# Substitutions in a nanobody against a DUF4258 domain protein

An arginine on one of the target's strands sits surrounded by the CDR2 loop of a nanobody (VHH). The target is a DUF4258 domain-containing protein from Candidatus Bathyarchaeota archaeon. All structures and binding effects here are computed from models, not measured.

Target sequence: MKERGIGIEDLRRVFENPIFRFYDVSSRAEVTIGESILYDLKIFLVVIFRRKDDCLHIITIYPIRNVREEVERKVKSGRWIQI

Starting binder: QVQLQESGGGSVQAGGSLKLSCAASGRTFRIYFLGWFRQAPGQDREFVATIDWDRPADYADSVKGRFTISRDNAKNTGYLQMNSLKPEDTAVYYCAAEIKDDDNENDGSVYWGQGTQVTVSS

The two are predicted to dock like this:
């Protein structure tokens, strides 16, 4: 069965084992990047979220394959500040 | 090139106040973002407060109502007024600034200060 997308365990794994953490100046949100497996493929998930009342409010989740390229572009543009 | 220097840290009793400063030095530049972050021992650096050119200040939920960020553009200095301090506010506080040249609004650099220790005892 493969109709399911990103699940709660993928999110838990990303937050427990982040590769990068940033603050996004534009959206005033935190960014966490971690490894995940989607349909038996190793990918990286970018999770953009805010913290409120002891909860995480997910704004956007998207997969990427080339974490170096994505990070370089976002940091060079001054949008992501690594924390 | 650009240097950020925090000051104003120290030790206070719970309930006390401190005012942190973040002075930017260097030749002509434009600061588009100024933020305060903090890091307690053994923890990740976390967001505290931010102020930018054209939006109201924003704060982490844990400090709202107690902390106030401000800036003095003529002095290239940012401030963090910290009131009603709690032991859990104990951390090294860092300022960060995004500085962009006038020719390309999307090609800026982020600079960090060295940090200033804030210790709040009960």
């Amino acid at each position: 069965m493969k109709e399911r997308g990103i699940g709660i365990e993928d999110l838990r794994r990303v937050f427990e084992n982040p590769i990068f953490r940033f603050y996004d100046v534009s959206s005033r949100a935190e960014v966490t990047i971690g490894e995940s497996i989607l349909y038996d493929l190793k990918i990286f998930l970018v999770v953009i979220f805010r913290r409120k009342d002891d909860c995480l409010h997910i704004i956007t989740i998207y997969p990427i394959r080339n974490v170096r390229e994505e990070v370089e572009r976002k940091v060079k543009s001054g949008r992501w500040i690594q924390i | 090139q650009v240097q950020l220097q925090e000051s104003g840290g120290g030790s206070v009793q719970a309930g006390g106040s401190l005012k942190l400063s973040c002075a930017a030095s260097g030749r002509t530049f434009r600061i588009y973002f100024l933020g305060w972050f903090r890091q307690a021992p053994g923890q990740d650096r976390e967001f505290v407060a931010t102020i930018d050119w054209d939006r109201p200040a924003d704060y982490a939920d844990s400090v709202k109502g107690r902390f106030t960020i401000s800036r003095d553009n003529a002095k290239n200095t940012g401030y963090l007024q910290m009131n009603s301090l709690k032991p859990e506010d104990t951390a090294v506080y860092y300022c960060a600034a995004e500085i962009k040249d006038d020719d390309n609004e999307n090609d800026g650099s982020v600079y960090w200060g060295q940090g200033t220790q804030v210790t709040v005892s009960s």

Numbering is sequential along each chain, with no antibody scheme. That arginine is target Arg28. Nearby, binder Phe33, Phe37, Phe47 and Trp112 cover a patch formed by target Tyr23, Val25, Ile81 and Ile83. Every substitution is in the binder, and each candidate is built on and compared with the best design so far.

## P56D/N106G

Q: The backbone of CDR2's Pro56 hydrogen-bonds to target Arg28, while CDR3's Asn106 has no steady partner. Is P56D/N106G predicted to enhance affinity, reduce it or be neutral?

A: Affinity-reducing, by prediction. The candidate cannot be placed reliably, so contacts offer no explanation. Removing proline and adding glycine may both loosen loops.

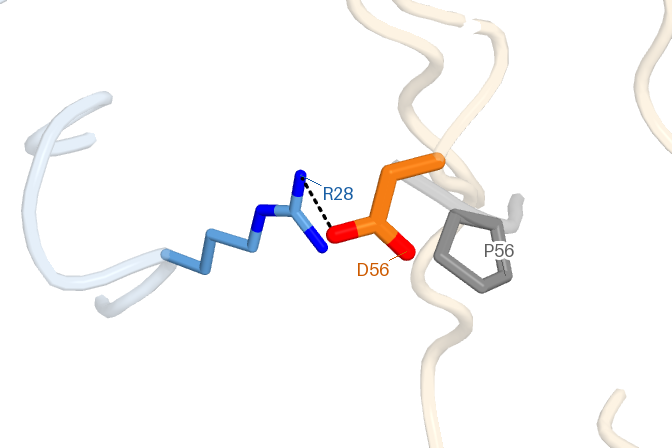
P56D beside target Arg28, with old side chains gray, new ones orange and target residues blue in all close-ups. Throughout, dashed lines are the polar contacts of just the one model drawn; a bond that most other predictions lack is treated as absent in the text.

## A57T/E98L

Q: Ala57 in CDR2 grazes target Arg28, and Glu98 in CDR3 rests against target Gly78. What is A57T/E98L likely to do to binding?

A: Likely nothing. Both new side chains keep the old contacts, although binder Arg45 leaves target Ile83. The starting design stays.

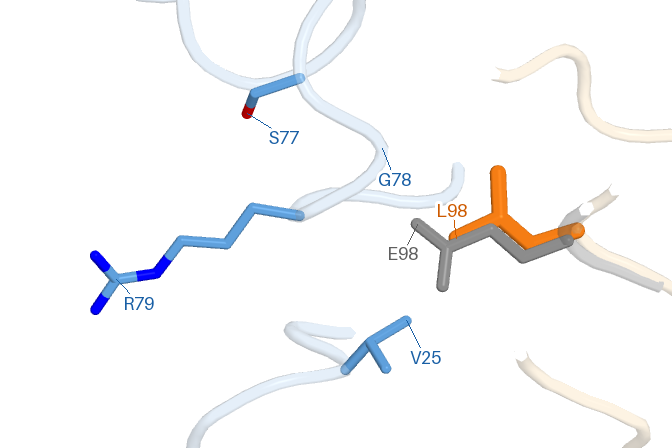
E98L with target Val25, Ser77, Gly78 and Arg79.

## A57W/E98Q

Q: Ala57 again skims target Arg28, and Glu98 meets target Gly78. Is A57W/E98Q worth it?

A: Probably not; binding is predicted to fall. Gln98 hydrogen-bonds to the Gly78 backbone, but Trp57 still only skims Arg28, which loses contact with binder Thr50. The added bulk may disturb CDR2.

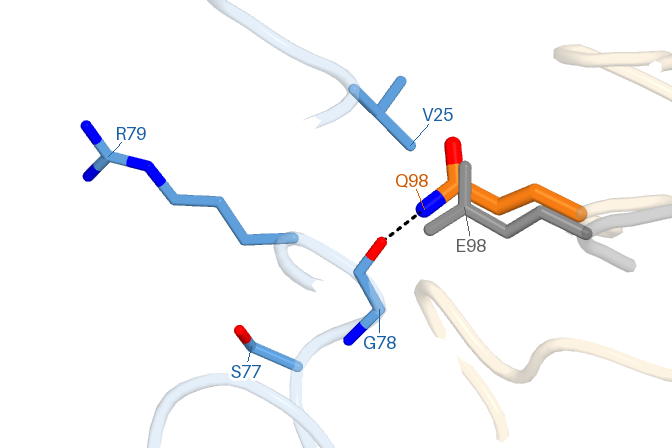
E98Q with target Val25, Ser77, Gly78 and Arg79.

## R55G/N106Q

Q: Arg55 in CDR2 hydrogen-bonds to the backbone of target Val25 and Ser26 and lies against target Arg28 despite their like charges. Asn106 has no regular contact. Before I order R55G/N106Q, does it hurt binding?

A: Yes, predicted binding suffers. Neither new residue holds the target. Binder Thr50 shifts from Arg28 to target Tyr23, and binder Asp52 loses its salt bridge to Arg28. Glycine has no side chain to replace arginine's hydrogen bonds, a plausible cause.

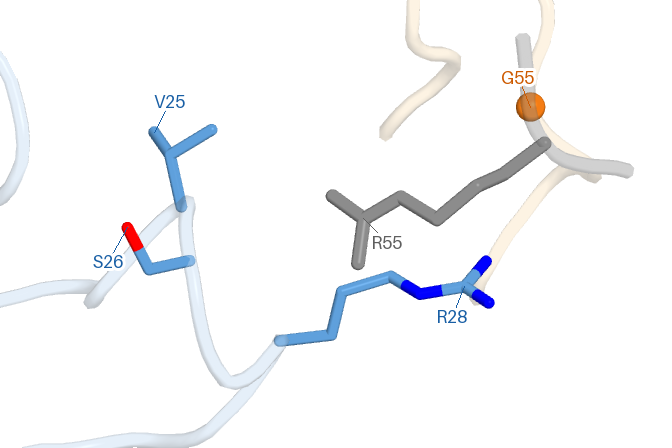
R55G with target Val25, Ser26 and Arg28.

## D103Y/G108A

Q: In CDR3, Asp103 has no lasting contact and Gly108 brushes target Gly78. Is D103Y/G108A a good or bad idea for binding?

A: A good idea: predicted affinity rises, and both substitutions carry forward. Neither new residue touches the target steadily, so contacts do not explain the gain. Alanine might stiffen the loop.

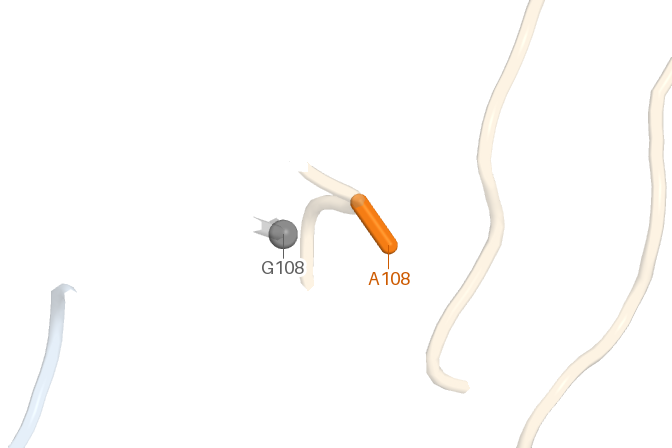
G108A, with no target residue close enough to draw.

## F33W/R55W

Q: Phe33 in CDR1 sits against target Tyr23, Val25 and Ile81, and Arg55 bonds to the backbone of target Val25 and Ser26. What is the net effect of F33W/R55W?

A: A large predicted loss, with no dependable binding position. The bigger ring may crowd the patch, and Trp55 cannot reproduce arginine's bonding, but these effects cannot be separated.

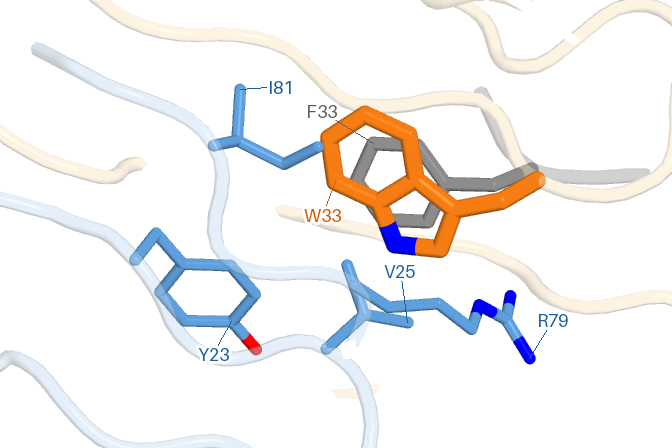
F33W with target Tyr23, Val25, Arg79 and Ile81.

## D58M/E98K

Q: Asp58 in CDR2 lies against target Arg28, and Glu98 now forms a salt bridge with target Arg79. How would you classify D58M/E98K?

A: As affinity-reducing in the model. Met58 still meets Arg28, Lys98 touches target Gly78 with no salt bridge, and binder Thr50 leaves Arg28. Losing acids beside target arginines probably weakens the attraction.

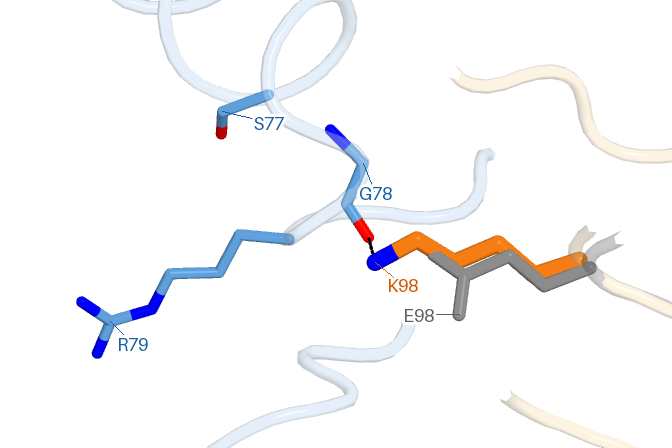
E98K with target Ser77, Gly78 and Arg79.

## S109I/V110A

Q: In CDR3, Ser109 has no stable partner and Val110 contacts target Ile81. What is S109I/V110A likely to do to binding?

A: Likely enhance it, making this the best design so far. Ile109 stays clear of the target, and Ala110 keeps Ile81. Binder Glu98 now reaches Ile81 too, and binder Asp107 gains contact and a salt bridge with target Lys76. The pair may let CDR3 settle against that helix.

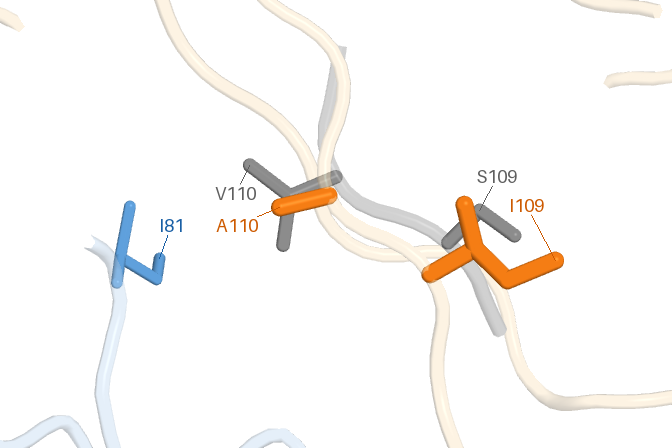
V110A and S109I with target Ile81.

## P56Y/E98Q

Q: Pro56 bonds through its backbone to target Arg28, and Glu98 touches target Gly78 and Ile81. Is P56Y/E98Q worth trying?

A: Probably not; a steep fall in binding is predicted. Gln98 keeps its contacts and bonds to the Gly78 backbone, but Tyr56 only grazes Arg28. Binder Arg55 loses its bonds to target Val25 and Ser26, and binder Thr50 moves to target Tyr23. Proline may be what holds CDR2 in shape.

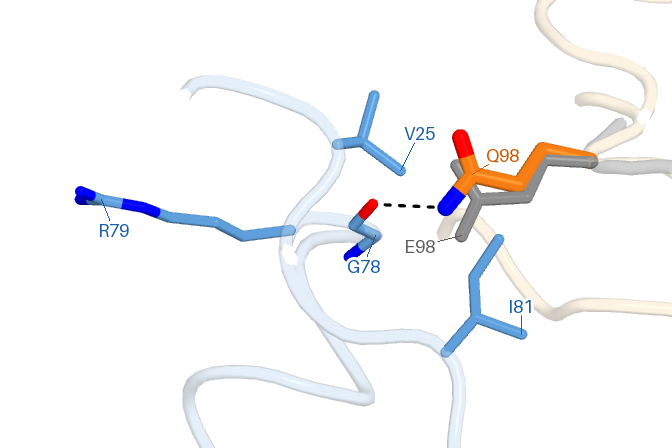
E98Q with target Val25, Gly78, Arg79 and Ile81.

## F33Y/D107N

Q: Phe33 covers target Tyr23, Val25 and Ile81, while Asp107 pairs with target Lys76. Would F33Y/D107N hurt binding?

A: Yes, the model says binding suffers. Tyr33 keeps the same neighbors, and Asn107 touches Lys76 without a salt bridge. The missing charge is a likely cause, though a hydroxyl in a greasy patch could also cost something.

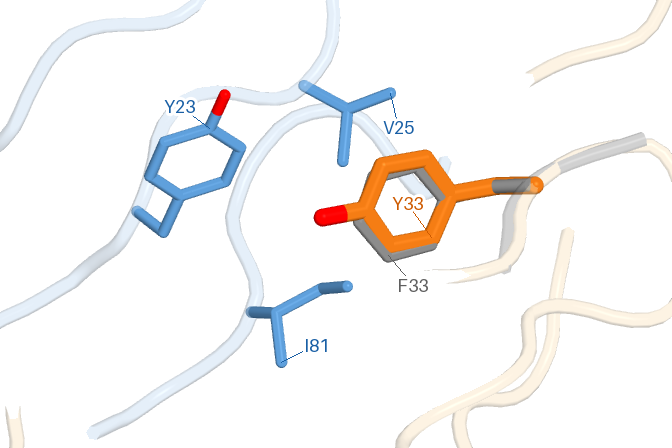
F33Y with target Tyr23, Val25 and Ile81.

## Y32H/R55Q

Q: Tyr32 in CDR1 lightly touches target Ser77 and Gly78, and Arg55 bonds to the backbone of target Val25 and Ser26. Y32H/R55Q: good idea or bad?

A: Bad; predicted binding drops sharply. His32 has no steady contact, and Gln55 lies against target Arg28 without the backbone bonds, perhaps being too short. Binder Thr50 also leaves Arg28, and binder Asp107 loses its salt bridge to target Lys76.

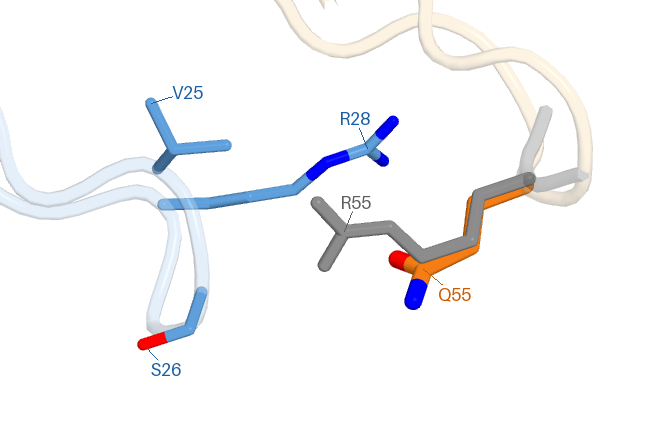
R55Q with target Val25, Ser26 and Arg28.

## R55Y/P56E

Q: Arg55 bonds to the backbone of target Val25 and Ser26, and Pro56 to target Arg28. What is the net effect of R55Y/P56E?

A: A large net loss in predicted binding. Tyr55 finds no steady partner, and Glu56 only brushes Arg28 despite its opposite charge. Binder Thr50 switches to target Tyr23, and binder Ala110 leaves target Ile81. Loop geometry seems to matter more here than charge matching.

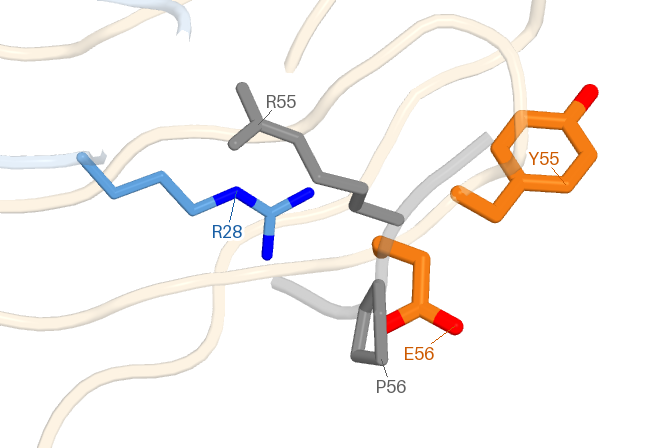
R55Y and P56E with target Arg28, the old binder laid onto the new pose.

## F29S/E98L

Q: Phe29 in CDR1 makes no regular contact, and Glu98 touches target Gly78 and Ile81. Is F29S/E98L affinity-enhancing, affinity-reducing or neutral?

A: Affinity-enhancing, by prediction, and both substitutions are kept. Ser29 stays off the target, while Leu98 adds target Val25 to its contacts. Binder Thr50 trades target Arg28 for a hydrogen bond and contact with target Tyr23. The binder's Tyr59 backbone bonds to target Arg50, and its Ala110 leaves Ile81.

Leucine plausibly suits the nonpolar patch. However, E98L gave no predicted gain alongside A57T, so the remodelled CDR3 or F29S may matter too.

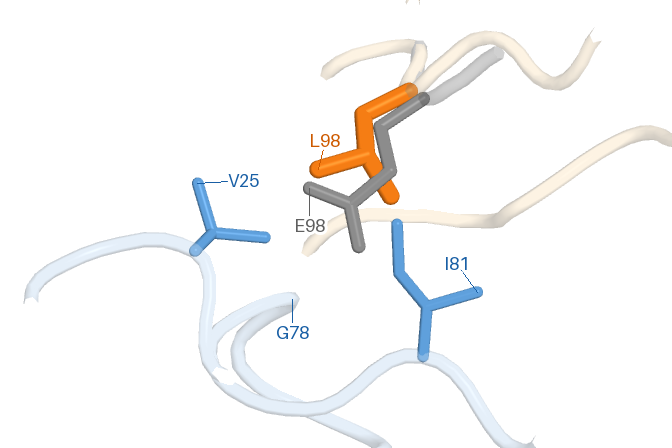
E98L with target Val25, Gly78 and Ile81.

## T50W/D58Y

Q: Thr50 in CDR2 hydrogen-bonds to target Tyr23, while Asp58 touches target Arg28 and now forms a salt bridge with target Arg50. What is T50W/D58Y likely to do to binding?

A: Likely diminish it greatly. No trustworthy complex emerges. These large rings may not fit, and tyrosine cannot supply the salt bridge.

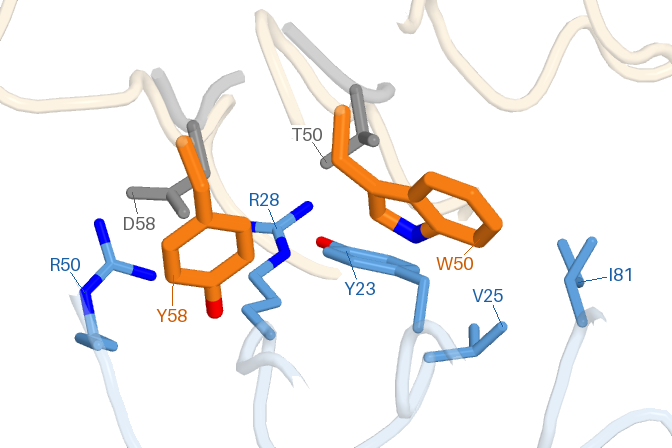
T50W and D58Y laid onto the earlier design's pose, with target Tyr23, Val25, Arg28, Arg50 and Ile81.

## Y32A/D52G

Q: Tyr32 skims target Ser77 and Gly78, and CDR2's Asp52 forms a salt bridge with target Arg28. Is Y32A/D52G worth it?

A: Not for binding; little change is expected, and the pair is not kept. Ala32 has no steady contact, and Gly52 just grazes Arg28. Binder Thr50 and Tyr59 let go of target Tyr23 and Arg50, respectively. These contacts and the salt bridge appear dispensable in this combination.

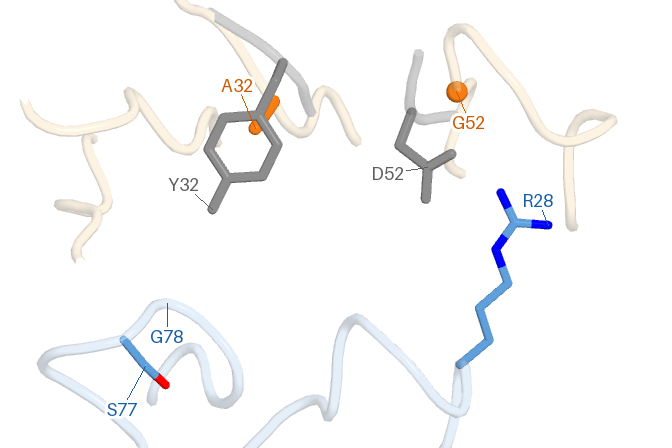
D52G and Y32A with target Arg28, Ser77 and Gly78.

## P56W/D107E

Q: The Pro56 backbone bonds to target Arg28, and Asp107 pairs with target Lys76. Before I order P56W/D107E, does it hurt binding?

A: Yes, predicted binding suffers badly. Glu107 preserves the salt bridge. Trp56 lies against Arg28 without the backbone bond, and binder Arg55 loses its hold on target Val25, Ser26 and Arg28. Suspicion therefore falls mainly on replacing the proline.

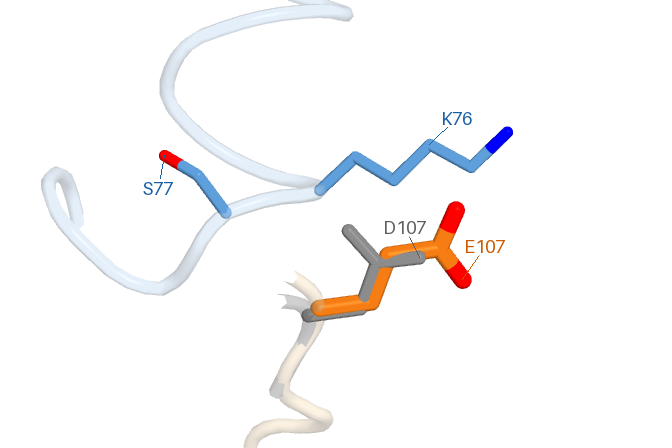
D107E with target Lys76 and Ser77.

## R55G/N106G

Q: Arg55 engages target Val25, Ser26 and Arg28, and Asn106 now brushes target Ser77. Is R55G/N106G a good or bad idea?

A: A bad idea; modelled binding drops. Neither glycine holds the target, and binder Leu98 slips off Val25. The missing arginine bonds are again the likelier cause.

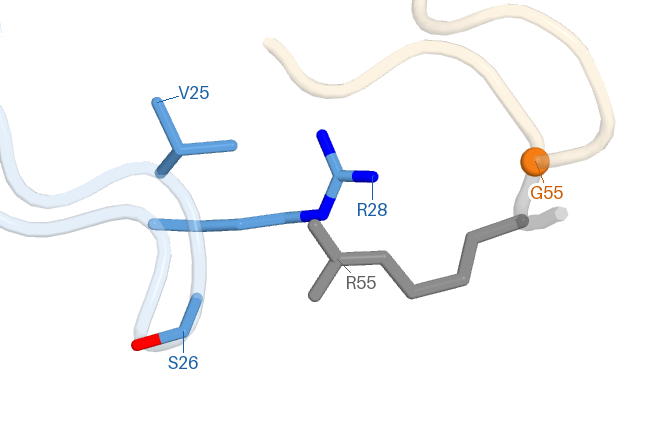
R55G with target Val25, Ser26 and Arg28.

## D52Q/A108Q

Q: Asp52 pairs with target Arg28, and Ala108 now shares a backbone-to-backbone hydrogen bond with target Lys76. What is the net effect of D52Q/A108Q?

A: A large predicted loss. Gln108 keeps that bond and adds target Ser77 and Gly78. Gln52 only skims Arg28 and target Val25, and binder Leu98 leaves Val25. Since Gly52 was tolerated, added bulk at either position is a likelier explanation than the lost salt bridge alone.

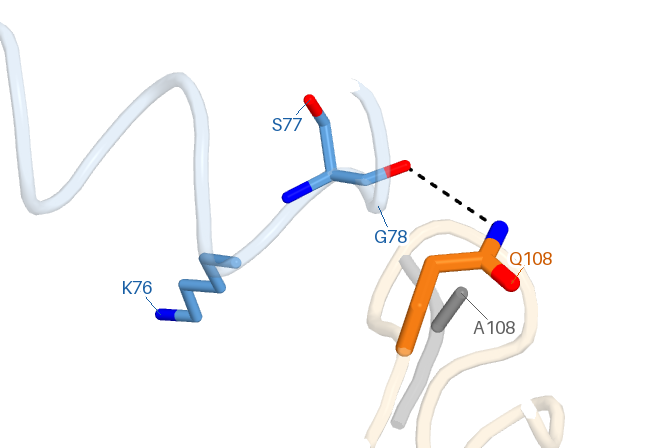
A108Q with target Lys76, Ser77 and Gly78.

## R55G/D107L

Q: Arg55 bonds to the backbone of target Val25 and Ser26, and Asp107 forms a salt bridge with target Lys76. How would you classify R55G/D107L?

A: As strongly affinity-reducing in the model. Gly55 has no steady contact, and Leu107 touches Lys76 without pairing charges. Binder Asp58 gains a hydrogen bond to target Tyr23, but binder Pro56 loses its bond to target Arg28 and binder Leu98 leaves Val25. Weakening CDR2 and CDR3 together probably compounds the damage.

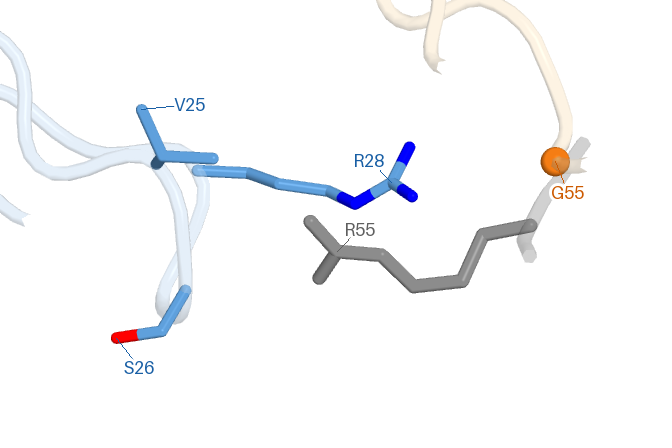
R55G with target Val25, Ser26 and Arg28.

## The resulting design

The overall best carries F29S/E98L/D103Y/G108A/S109I/V110A. It is predicted to bind far better than the start, with a confidently modelled interface.

Final binder: QVQLQESGGGSVQAGGSLKLSCAASGRTSRIYFLGWFRQAPGQDREFVATIDWDRPADYADSVKGRFTISRDNAKNTGYLQMNSLKPEDTAVYYCAALIKDDYNENDAIAYWGQGTQVTVSS

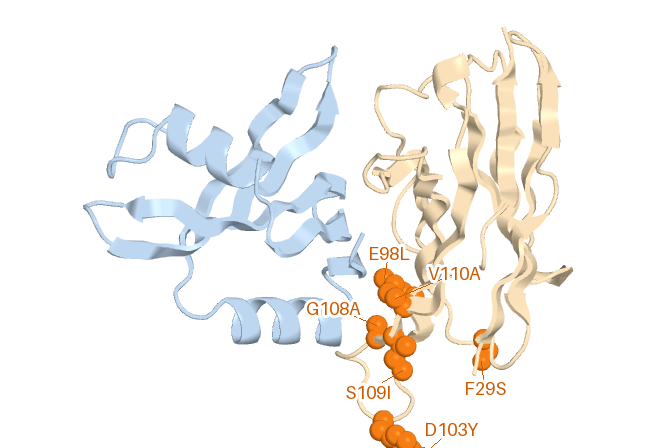
The whole final complex, with the target pale blue, the binder pale orange and side chains that differ from the start as orange spheres.

## What this target wants

The predictions favor nonpolar cover for target Tyr23, Val25, Ile81 and Ile83, supplied by binder Phe33, Phe37, Phe47, Leu98 and Trp112. Near target Arg28, they favor binder Arg55 for its reach to the backbone of target Val25 and Ser26, and binder Pro56, probably for loop shape. Every candidate replacing either fares worse, although each also carries another substitution.

Acids suit the target's basic residues: binder Asp107 pairs with Lys76, Asp58 with Arg50, and the untested framework residue Asp44 with Arg21. Binder Asp52 appears more negotiable. Alanines at binder positions 108 and 110 accompany predicted gains, as do Ser29, Tyr103 and Ile109, which make no steady contact.

The predictions argue against large rings in CDR2 or a bigger one at binder position 33, against lysine or glutamine at 98, against glutamines at 52 and 108 together, and against removing the charge at 58 or 107.